# Mutating a minibinder against bacterial indoleamine 2,3-dioxygenase

The target is a bacterial indoleamine 2,3-dioxygenase.

Target sequence: MASCWQVTEKQGFLIAPNPVTDPLPFLSNTERSAVTEIMDVASSLSQLVADGRCREACLALPIPNFSGSDVILDERAAERLHQAYAFLSNGYLWQPGAEPTRQLPRTLAIPFVQLSARVKRPPTLSYTNTQLTNWRRLDPAGEISVENIKAVQMFQSLPDEEWFWVLHIVIEARGAPAVIAGTRLVQAAKMNDIDQIEIQLEIIRCGLETIIELAGRMEEGCRPEVYYETLRPYLFAHPDGVVFDGVEAFGGKPQTFLGQTGAQSALIPAICTSLGLRHARSELTTYLEAVRAYMPEPHRQFVAGLEGQVVRDCVSSTVSQNPVRTLYNSCVEKVVEFRRLHLGLAANYIASRMDNPRGTGGTDFMRWLKHMTRETTEQML

Starting binder: MDVKDLTEEDKEWLLEIQFDIFEMMVDWIRRTSKNEDEFFRKLRKLYRIFRRSIERFYRNVLR

The two are predicted to dock like this:
């Protein structure tokens, strides 16, 4: 059976063929009652947050045992459960109207850690929970588009939050041809097949153009001030760590994780790696390597396996006026354009509230993106 | 790290990016609109969004 994390031309890094939204059919009988209660609370999360009752509801949950290999019979169901606990955990930690807490109660901590071992990712909210698995089709036969996709899990019932999730999901789907073209580009370069290299580079260029245009639509549905004040707090990491109550392996010691970020997507890394683009070692590249642990394992392996240097070697060996060199450079230009766009969006979405006492760290991210943009420009052939 | 740590060159570059985004979205609206009425309706909406973006940028980054 193909993995639910198989990278495909239609959906790229999105969970395939669709997320599981109801995990109950895929559970052993012993845990169905407990999971029913958990899913009821997860589906009510935005209302519980609005009513100031998120923490009370989480404390009252049962503690199912997910450590057995036969408890959850489908990997997409495991992902839905991990997503539910990730959202509940950050709703608990960051409950509006209450002081933030670093203490995750045993009703969340124990099952969340067990599920995290199952899905082989850290027990924290990630891009996988918020985007890659966070969608359903309105028309099951329809394509993945902003008109046909809704979010499954939300922190708040604001259209801005849903637009933020959905636009990223659509970008993943529309970027999928470029991701697959990257693998074919590497193969073509190994065979020294210039005609095929040109075909795949054109697909990559067009895919990058589509990604850029979609990303430019962010402010159409997600206002910067609403993002900064209402959504961004749920995405923070606790700098001093979180204590996972009842998790014996942690021994009561705070556990630190990176916050949720779009950098946890494999989309741009895969395309850049297939083109052979690299960056000098720095604090940023160390950080970007660390975020790879927050991807599904097959996606980390997919990116790591792309031998893009062969592409650069092959293209650079052609004469300077060869059309393949011009086309390669146009793909690099699109990566530069995306990085500039990303920096402009970060400036709008972070800078609008930088004088807020709760705001931290945004300017370092922007300086890092500026540096990465310059390095990308310098790699044209 | 804070907005005050940005150089004047950084601020100018970020402002240039705001205009680049606007121009890209105008081009996208031109290519995807069915007719002139739809184009100008979408352009007017885009202009309002862009104006608010520039006003925020001026207040929060340039000032």
């Amino acid at each position: 059976m193909a993995s639910c994390w198989q990278v495909t031309e239609k959906q790229g890094f999105l969970i395939a063929p669709n997320p599981v939204t109801d995990p109950l059919p895929f559970l052993s009988n012993t845990e169905r009652s407990a999971v029913t209660e958990i899913m009821d609370v997860a589906s009510s999360l935005s209302q519980l947050v609005a009513d100031g009752r998120c923490r009370e509801a989480c404390l009252a949950l049962p503690i199912p045992n997910f450590s057995g290999s036969d408890v959850i019979l489908d990997e997409r169901a495991a992902e839905r459960l991990h997503q539910a606990y990730a959202f509940l955990s950050n709703g608990y930690l960051w409950q509006p109207g209450a002081e933030p807490t670093r203490q995750l109660p045993r009703t969340l901590a124990i099952p969340f850690v067990q599920l995290s071992a199952r899905v082989k990712r850290p027990p924290t909210l990630s891009y996988t929970n918020t985007q890659l698995t966070n969608w359903r089709r309105l028309d099951p036969a329809g394509e993945i588009s902003v008109e046909n996709i809704k979010a499954v899990q939300m922190f708040q019932s604001l259209p801005d939050e849903e637009w933020f999730w959905v636009l990223h999901i659509v970008i993943e789907a529309r970027g999928a041809p470029a991701v697959i073209a990257g693998t074919r580009l590497v193969q073509a370069a190994k065979m020294n097949d210039i005609d095929q290299i040109e075909i795949q580079l054109e697909i990559i260029r067009c895919g990058l153009e589509t990604i850029i245009e979609l990303a430019g639509r962010m402010e159409e549905g997600c206002r910067p001030e609403v993002y900064y004040e209402t959504l961004r707090p749920y995405l923070f990491a606790h700098p001093d760590g979180v204590v996972f109550d009842g998790v014996e392996a942690f021994g009561g010691k705070p556990q630190t994780f990176l916050g949720q970020t779009g950098a946890q997507s494999a989309l741009i890394p895969a395309i850049c790696t297939s083109l052979g683009l690299r960056h000098a070692r720095s604090e940023l590249t160390t950080y970007l390597e660390a975020v790879r642990a927050y991807m599904p394992e097959p996606h980390r392996q997919f990116v790591a396996g792309l031998e893009g240097q062969v592409v650069r070697d092959c293209v650079s060996s052609t004469v300077s006026q060869n059309p393949v060199r011009t086309l390669y450079n146009s793909c690099v230009e699109k990566v530069v354009e995306f990085r500039r766009l990303h920096l402009g969006l970060a400036a709008n979405y972070i800078a609008s509230r930088m004088d807020n006492p709760r705001g931290t760290g945004g300017t370092d991210f922007m300086r890092w993106l500026k540096h990465m943009t310059r390095e990308t420009t310098e790699q044209m052939l | 790290m804070d907005v005050k740590d940005l150089t004047e060159e950084d601020k100018e570059w970020l402002l240039e990016i705001q205009f680049d985004i606007f121009e890209m979205m105008v081009d996208w609206i031109r290519r995807t609109s069915k007719n002139e009425d739809e184009f100008f309706r979408k352009l007017r909406k885009l202009y309002r969004i862009f104006r608010r973006s520039i006003e925020r940028f001026y207040r929060n980054v340039l000032r």

All structures here, and the effect of every mutation, are inferred from computational predictions rather than measured.

## Along the binder's first helix

Trial 1 is Glu16 to Phe in the binder's first helix. Versus the starting design, which is the initial template, predicted binding is weaker. Glu16 only grazes target Arg340, and with Phe there the binder cannot be placed reliably, so there are no new contacts to read. One plausible explanation is that a bulky, uncharged ring is a poorer neighbor for that arginine than an acid is. Glu16 stays.

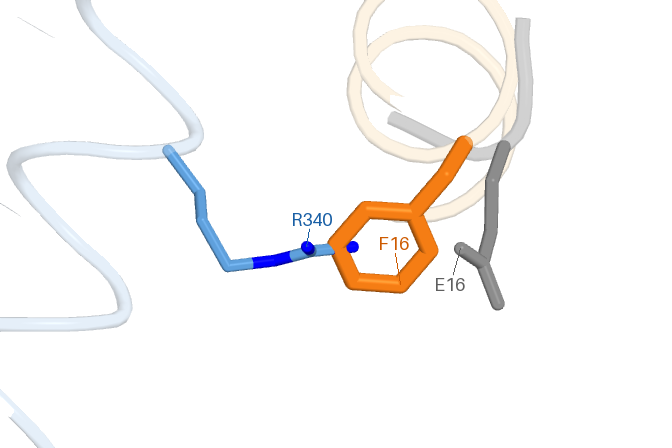
Glu16 to Phe near target Arg340, with the variant laid onto the earlier design's pose, the old side chain in gray, the new one in orange and the target residue in blue. Each close-up shows one of several predicted models, with close polar atoms joined by dashes; some don't hold up in repeat predictions, and the text doesn't count them.

Trial 2 changes binder Trp28 to Arg, farther along the same helix. If this mutation were made, binding would probably be greatly improved. Trp28 lies against target Glu213 and Arg217, and Arg28 keeps both neighbors. Its positive charge may suit Glu213, but it also sits close to the like charge of Arg217, so the contacts do not fully explain so large a gain.

Elsewhere, binder Met1 picks up target Met366 and binder Met25 picks up target Glu213, while binder Val3 and Ile21 let go of target Met354 and Gly344, respectively. The Arg28 variant becomes the template.

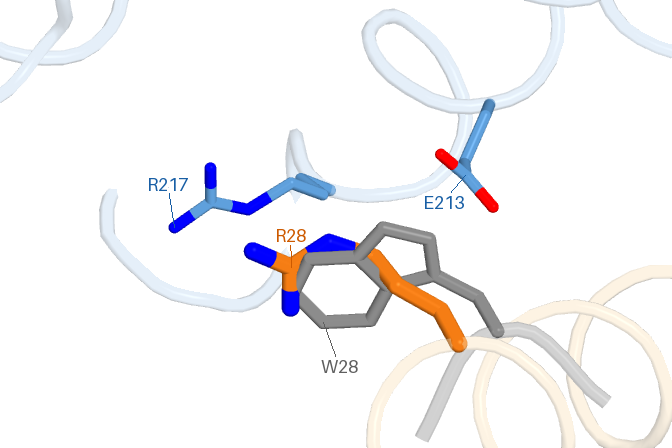
Trp28 to Arg, with target Glu213 and Arg217.

In trial 3, Asp27 to Asn is engineered into the template and is predicted to preserve binding. Although this binder position is next door to Arg28, neither side chain makes a lasting contact with the target. Consecutive residues in a helix point about 100 degrees apart, which is presumably why removing this charge matters so little. The template keeps Asp27.

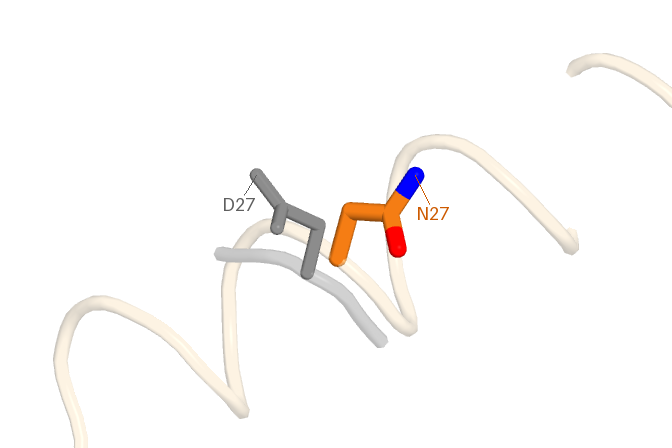
Asp27 to Asn, with no target residue close enough to be drawn.

Trial 4 pairs Gln18 to Phe in the binder's first helix with Tyr47 to Ala in its second. Against the template, modelled binding is far weaker. Gln18 hydrogen-bonds to the backbone of target Gly344, Tyr47 has no consistent target partner, and the double mutant yields no trustworthy placement.

Phe cannot make that hydrogen bond and may be too large for the spot. Cutting Tyr47 back to a methyl group could also undermine the binder's own packing. The two effects cannot be separated here, and both mutations are dropped.

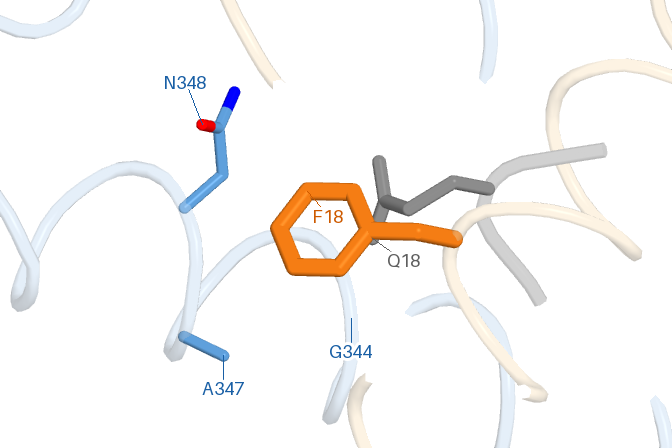
Gln18 to Phe, with target Gly344, Ala347 and Asn348.

Trial 5 takes binder Met25 to Gln, and with this change binding would probably be improved. Met25 rests on target Glu213, Gly216 and Arg217. Gln has a similar reach and stays against Gly216, but its amide also hydrogen-bonds to the backbone of Glu213. A glycine leaves the nearby backbone of a helix relatively exposed, which may be why a polar tip pays off here.

Other contacts shift too. Binder Arg28 gains a salt bridge to target Glu220, binder Ile49 settles against that same glutamate, and binder Ile21 reaches target Gly216. Binder Met1 loses target Met366, and binder Gln18 loses its bond to the target's Gly344 backbone. Gln25 joins Arg28 in the template.

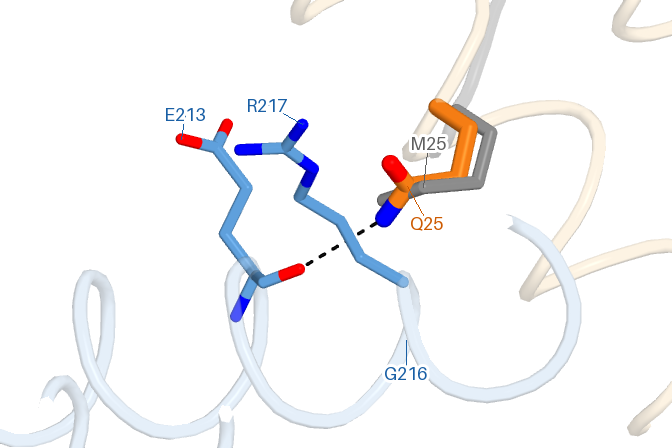
Met25 to Gln, with target Glu213, Gly216 and Arg217.

Trial 6 introduces Trp13 to Glu and Gln18 to Asn, both in the binder's first helix. Engineered into the template, the pair is predicted to tighten binding. Trp13 leans on target Arg340, Leu343 and Lys370, whereas Glu13 trades that packing for a salt bridge with Arg340. Gln18 by now only brushes target Gly344 and Asn348, while the shorter Asn18 hydrogen-bonds to Asn348.

An acid is a sensible match for this basic patch, and the shorter amide may simply line up better with its partner. Neither mutation is tested alone, so the credit belongs to the pair, and both are carried forward.

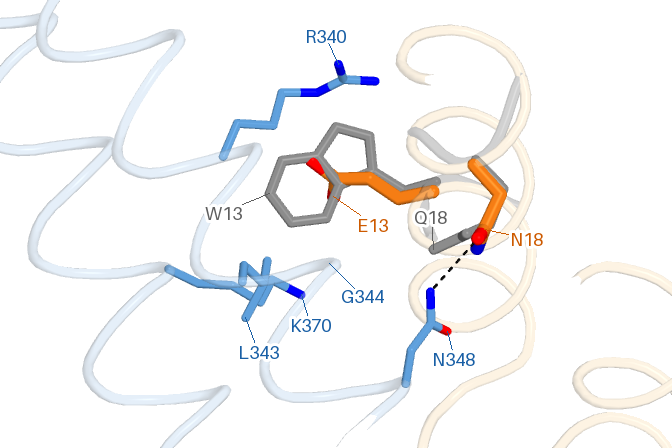
Trp13 to Glu and Gln18 to Asn, with target Arg340, Leu343, Gly344, Asn348 and Lys370.

## The binder's N-terminus and second helix

Trial 7 combines Met1 to Asp, in the binder's opening loop, with Arg56 to Asp, in its second helix. Versus the template, predicted binding is about equivalent. Met1 sits against target Ala351, while Asp1 instead makes a backbone hydrogen bond to target Thr363. Arg56 forms salt bridges with target Glu219 and Glu225 and touches target Pro224, while Asp56 pairs with target Arg353.

You might expect a charge reversal beside those glutamates to be costly. The new basic partner may compensate, or the two mutations may offset each other. The template is unchanged.

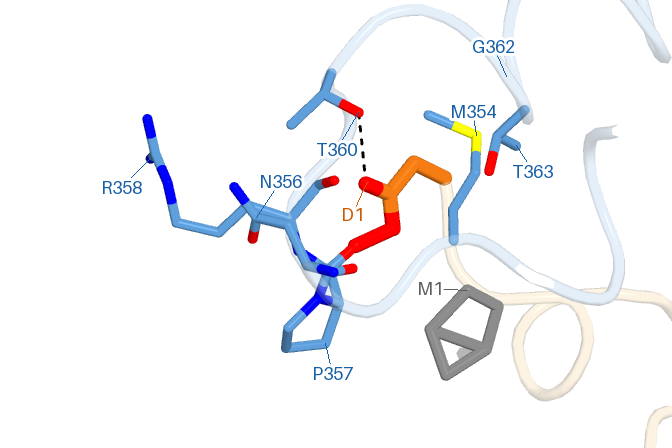
Met1 to Asp, with the old binder laid onto the new pose and target residues including Met354, Arg358 and Thr363.

Trial 8 is binder Met1 to Gln alone. If it were made, binding would probably be essentially untouched. The packing against target Ala351 gives way to glancing contacts with target Ile350, Met354 and Met366. Chain ends are often mobile, so the methionine's contact may be worth little to begin with. Gln1 is not adopted.

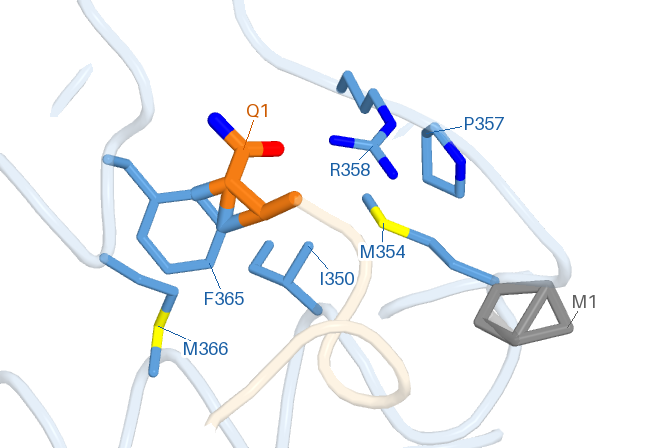
Met1 to Gln, with the old binder laid onto the new pose and target residues including Ile350, Met354 and Met366.

Placed in the template in trial 9, Met1 to Asn is expected to preserve binding. Asn1 just skims target Thr363, and binder Val3 takes over the contact with target Ala351. Together with the Gln result, this suggests that the terminus can rearrange at little cost and does not need a hydrophobic first residue. Met1 remains.

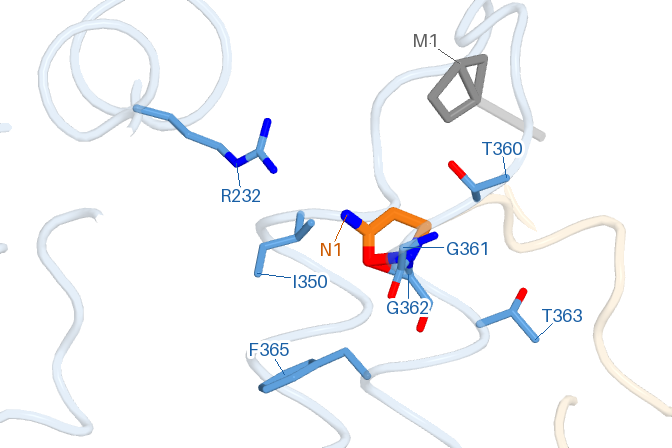
Met1 to Asn, with the old binder laid onto the new pose and target residues including Ile350, Thr363 and Phe365.

## Opposite target Arg340, Gly344 and Gly216

Trial 10 shortens binder Glu16 to Asp. Compared with the template, computed binding is about the same. In the current template Glu16 forms a salt bridge with target Arg340, which the shorter Asp hardly reaches. Binder Glu13 and Asp20 also pair with that arginine in the template, so this particular bridge may be dispensable.

Asp keeps the negative charge and adds no bulk, which could explain why it is tolerated where Phe, on an earlier template, is not. Glu16 is retained.

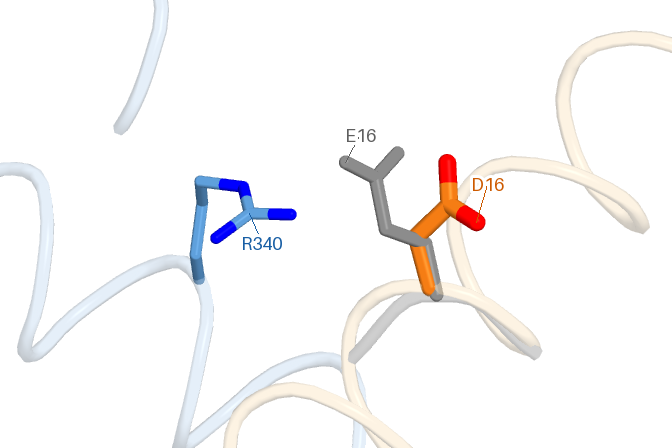
Glu16 to Asp, with target Arg340.

Trial 11 makes Ile17 to Gly in the binder's first helix and Ile49 to Asn in its second. If both were made, binding would probably be severely compromised. Ile17 fits against target Arg340 and Gly344, and Ile49 against target Glu219 and Glu220. The variant has no dependable bound arrangement to compare with these.

Gly removes a packing side chain and tends to destabilize a helix, while Asn replaces hydrophobic surface with a polar group that also favors helices less. Either or both could be responsible, and the template keeps its isoleucines.

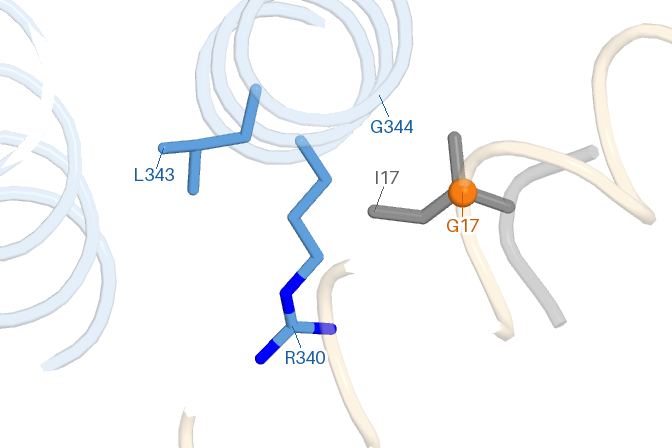
Ile17 to Gly, with target Arg340, Leu343 and Gly344.

In trial 12, Gln25 to Ile is built into the template and is predicted to loosen binding sharply. Binder Gln25 hydrogen-bonds to the backbone of target Glu213 and lies along target Gly216 and Arg217. Ile25 retains only a faint contact with Gly216.

Ile has no side-chain donor, and it branches close to the backbone instead of extending outward. The earlier Met also lacks a donor but still reaches this patch, so length and shape probably matter alongside the hydrogen bond. Gln25 stays.

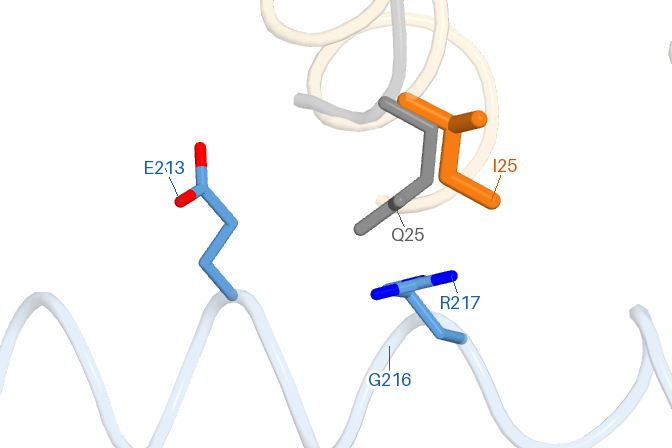
Gln25 to Ile, with target Glu213, Gly216 and Arg217.

Trial 13 is binder Ile17 to Trp. Versus the template, predicted binding is far weaker. Where Ile17 meets target Arg340 and Gly344, the indole lies against target Leu341, Gly344 and Leu345. Binder Val3 also gains target Ala351, and binder Arg52 gains a hydrogen bond to the backbone of target Glu219.

The losses are nearby on the first helix. Binder Leu14 leaves target Met366, binder Asn18 loses its hydrogen bond to target Asn348, and binder Asp20 loses its salt bridge with target Arg340. The likely reading is that the large ring finds its own contacts by pushing its neighbors out of position. Ile17 is kept.

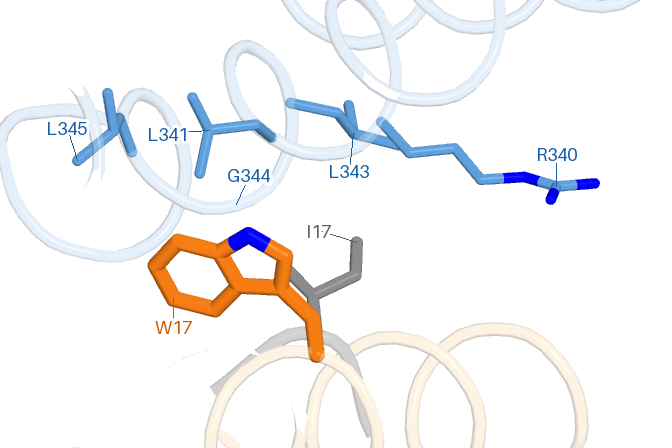
Ile17 to Trp, with target Arg340, Leu341, Leu343, Gly344 and Leu345.

## The opening loop and the side facing target Arg223

Trial 14 changes Asp2 to Leu and Leu6 to Tyr in the binder's opening loop. Were these mutations made, binding would probably be about unchanged. Asp2 is in marginal contact with target Met354, and Leu2 is in similarly light contact with target Met354, Asp355 and Thr363. Leu6 has no stable target partner, whereas Tyr6 rests on target Thr363 and Met366. The added packing brings no evident benefit, perhaps because holding a loop in place has its own cost. Neither mutation is carried forward.

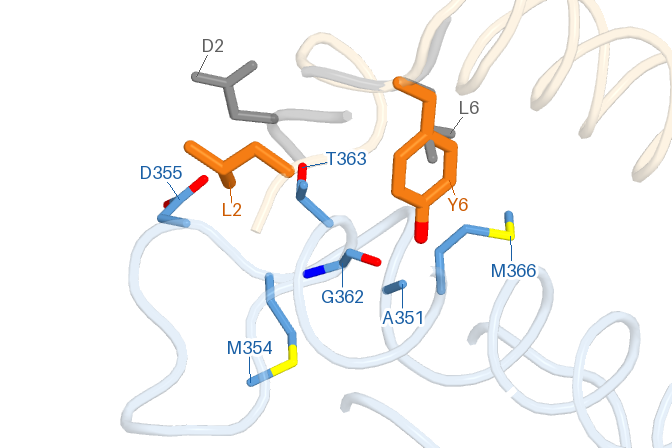
Asp2 to Leu and Leu6 to Tyr, with target residues including Met354, Asp355, Thr363 and Met366.

Engineered into the template's second helix in trial 15, Arg52 to Glu is predicted to preserve binding. Binder Arg52 has a salt bridge with target Glu225 in the starting design, but in the current template it only grazes target Arg223. Glu52 makes no persistent target contact, so there is apparently little to lose or gain by reversing this charge. Arg52 stays.

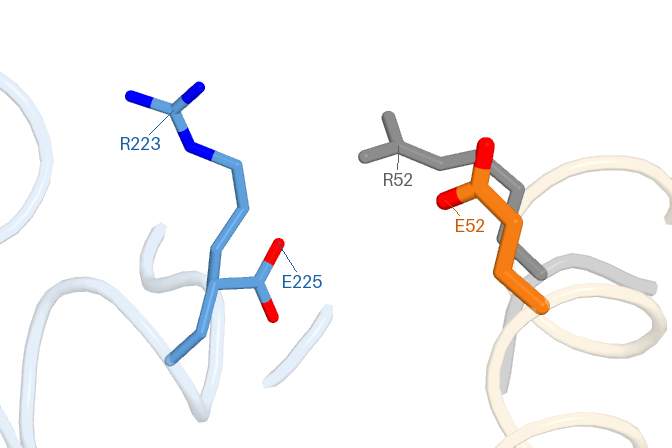
Arg52 to Glu, with target Arg223 and Glu225.

## The whole interface

The best design is the template from trial 6, carrying Trp13 to Glu, Gln18 to Asn, Met25 to Gln and Trp28 to Arg. It is predicted to bind far better than the starting design, and its interface is modelled with confidence.

Best design: MDVKDLTEEDKEELLEINFDIFEMQVDRIRRTSKNEDEFFRKLRKLYRIFRRSIERFYRNVLR

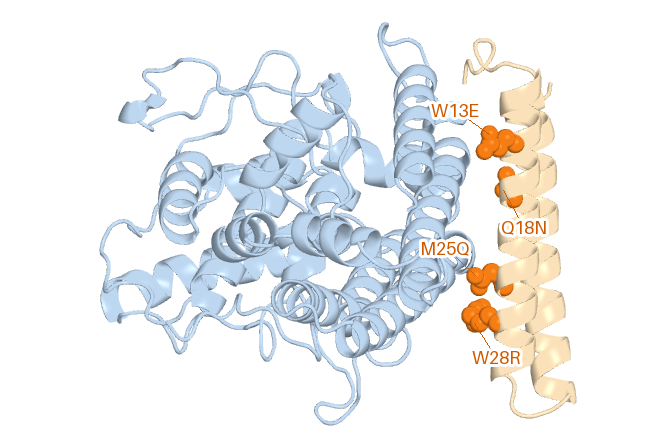
The whole final complex, with the target in pale blue, the binder in pale orange and the side chains that differ from the start as orange spheres.

For this target, the predictions favor a binder whose first helix spans two helical patches. At the patch from target Ile212 to Glu220, they favor long side chains with polar ends. Binder Arg28 gives the largest gain and ends up paired with target Glu220, while binder Gln25 reaches the backbone of target Glu213 and outperforms both Met and Ile. Binder Ile21, Met24 and Arg31 add packing and a salt bridge, though none is tested by mutation.

At the patch from target Arg340 to Asn348, the favored arrangement is a medium-sized hydrophobic residue, binder Ile17, with acids at binder positions 13, 16 and 20 facing Arg340 and a short amide at 18 facing Asn348. The support for Glu13 and Asn18 is joint, and position 16 accepts either acid. Binder Leu14 and Asp10 extend this side with untested contacts. On the second helix, binder Ile49, Ser53 and Arg56 gather around target Glu219, although Arg56 appears replaceable, at least alongside Asp1.

The predictions argue against aromatic bulk at binder positions 16 and 17, and against a short, branched hydrophobic residue at 25. They also disfavor Phe18 combined with Ala47, and Gly17 combined with Asn49. The changes tried in the opening loop and at positions 27 and 52 make little difference, so the predicted gains lie in matching reach, size and polarity along the first helix.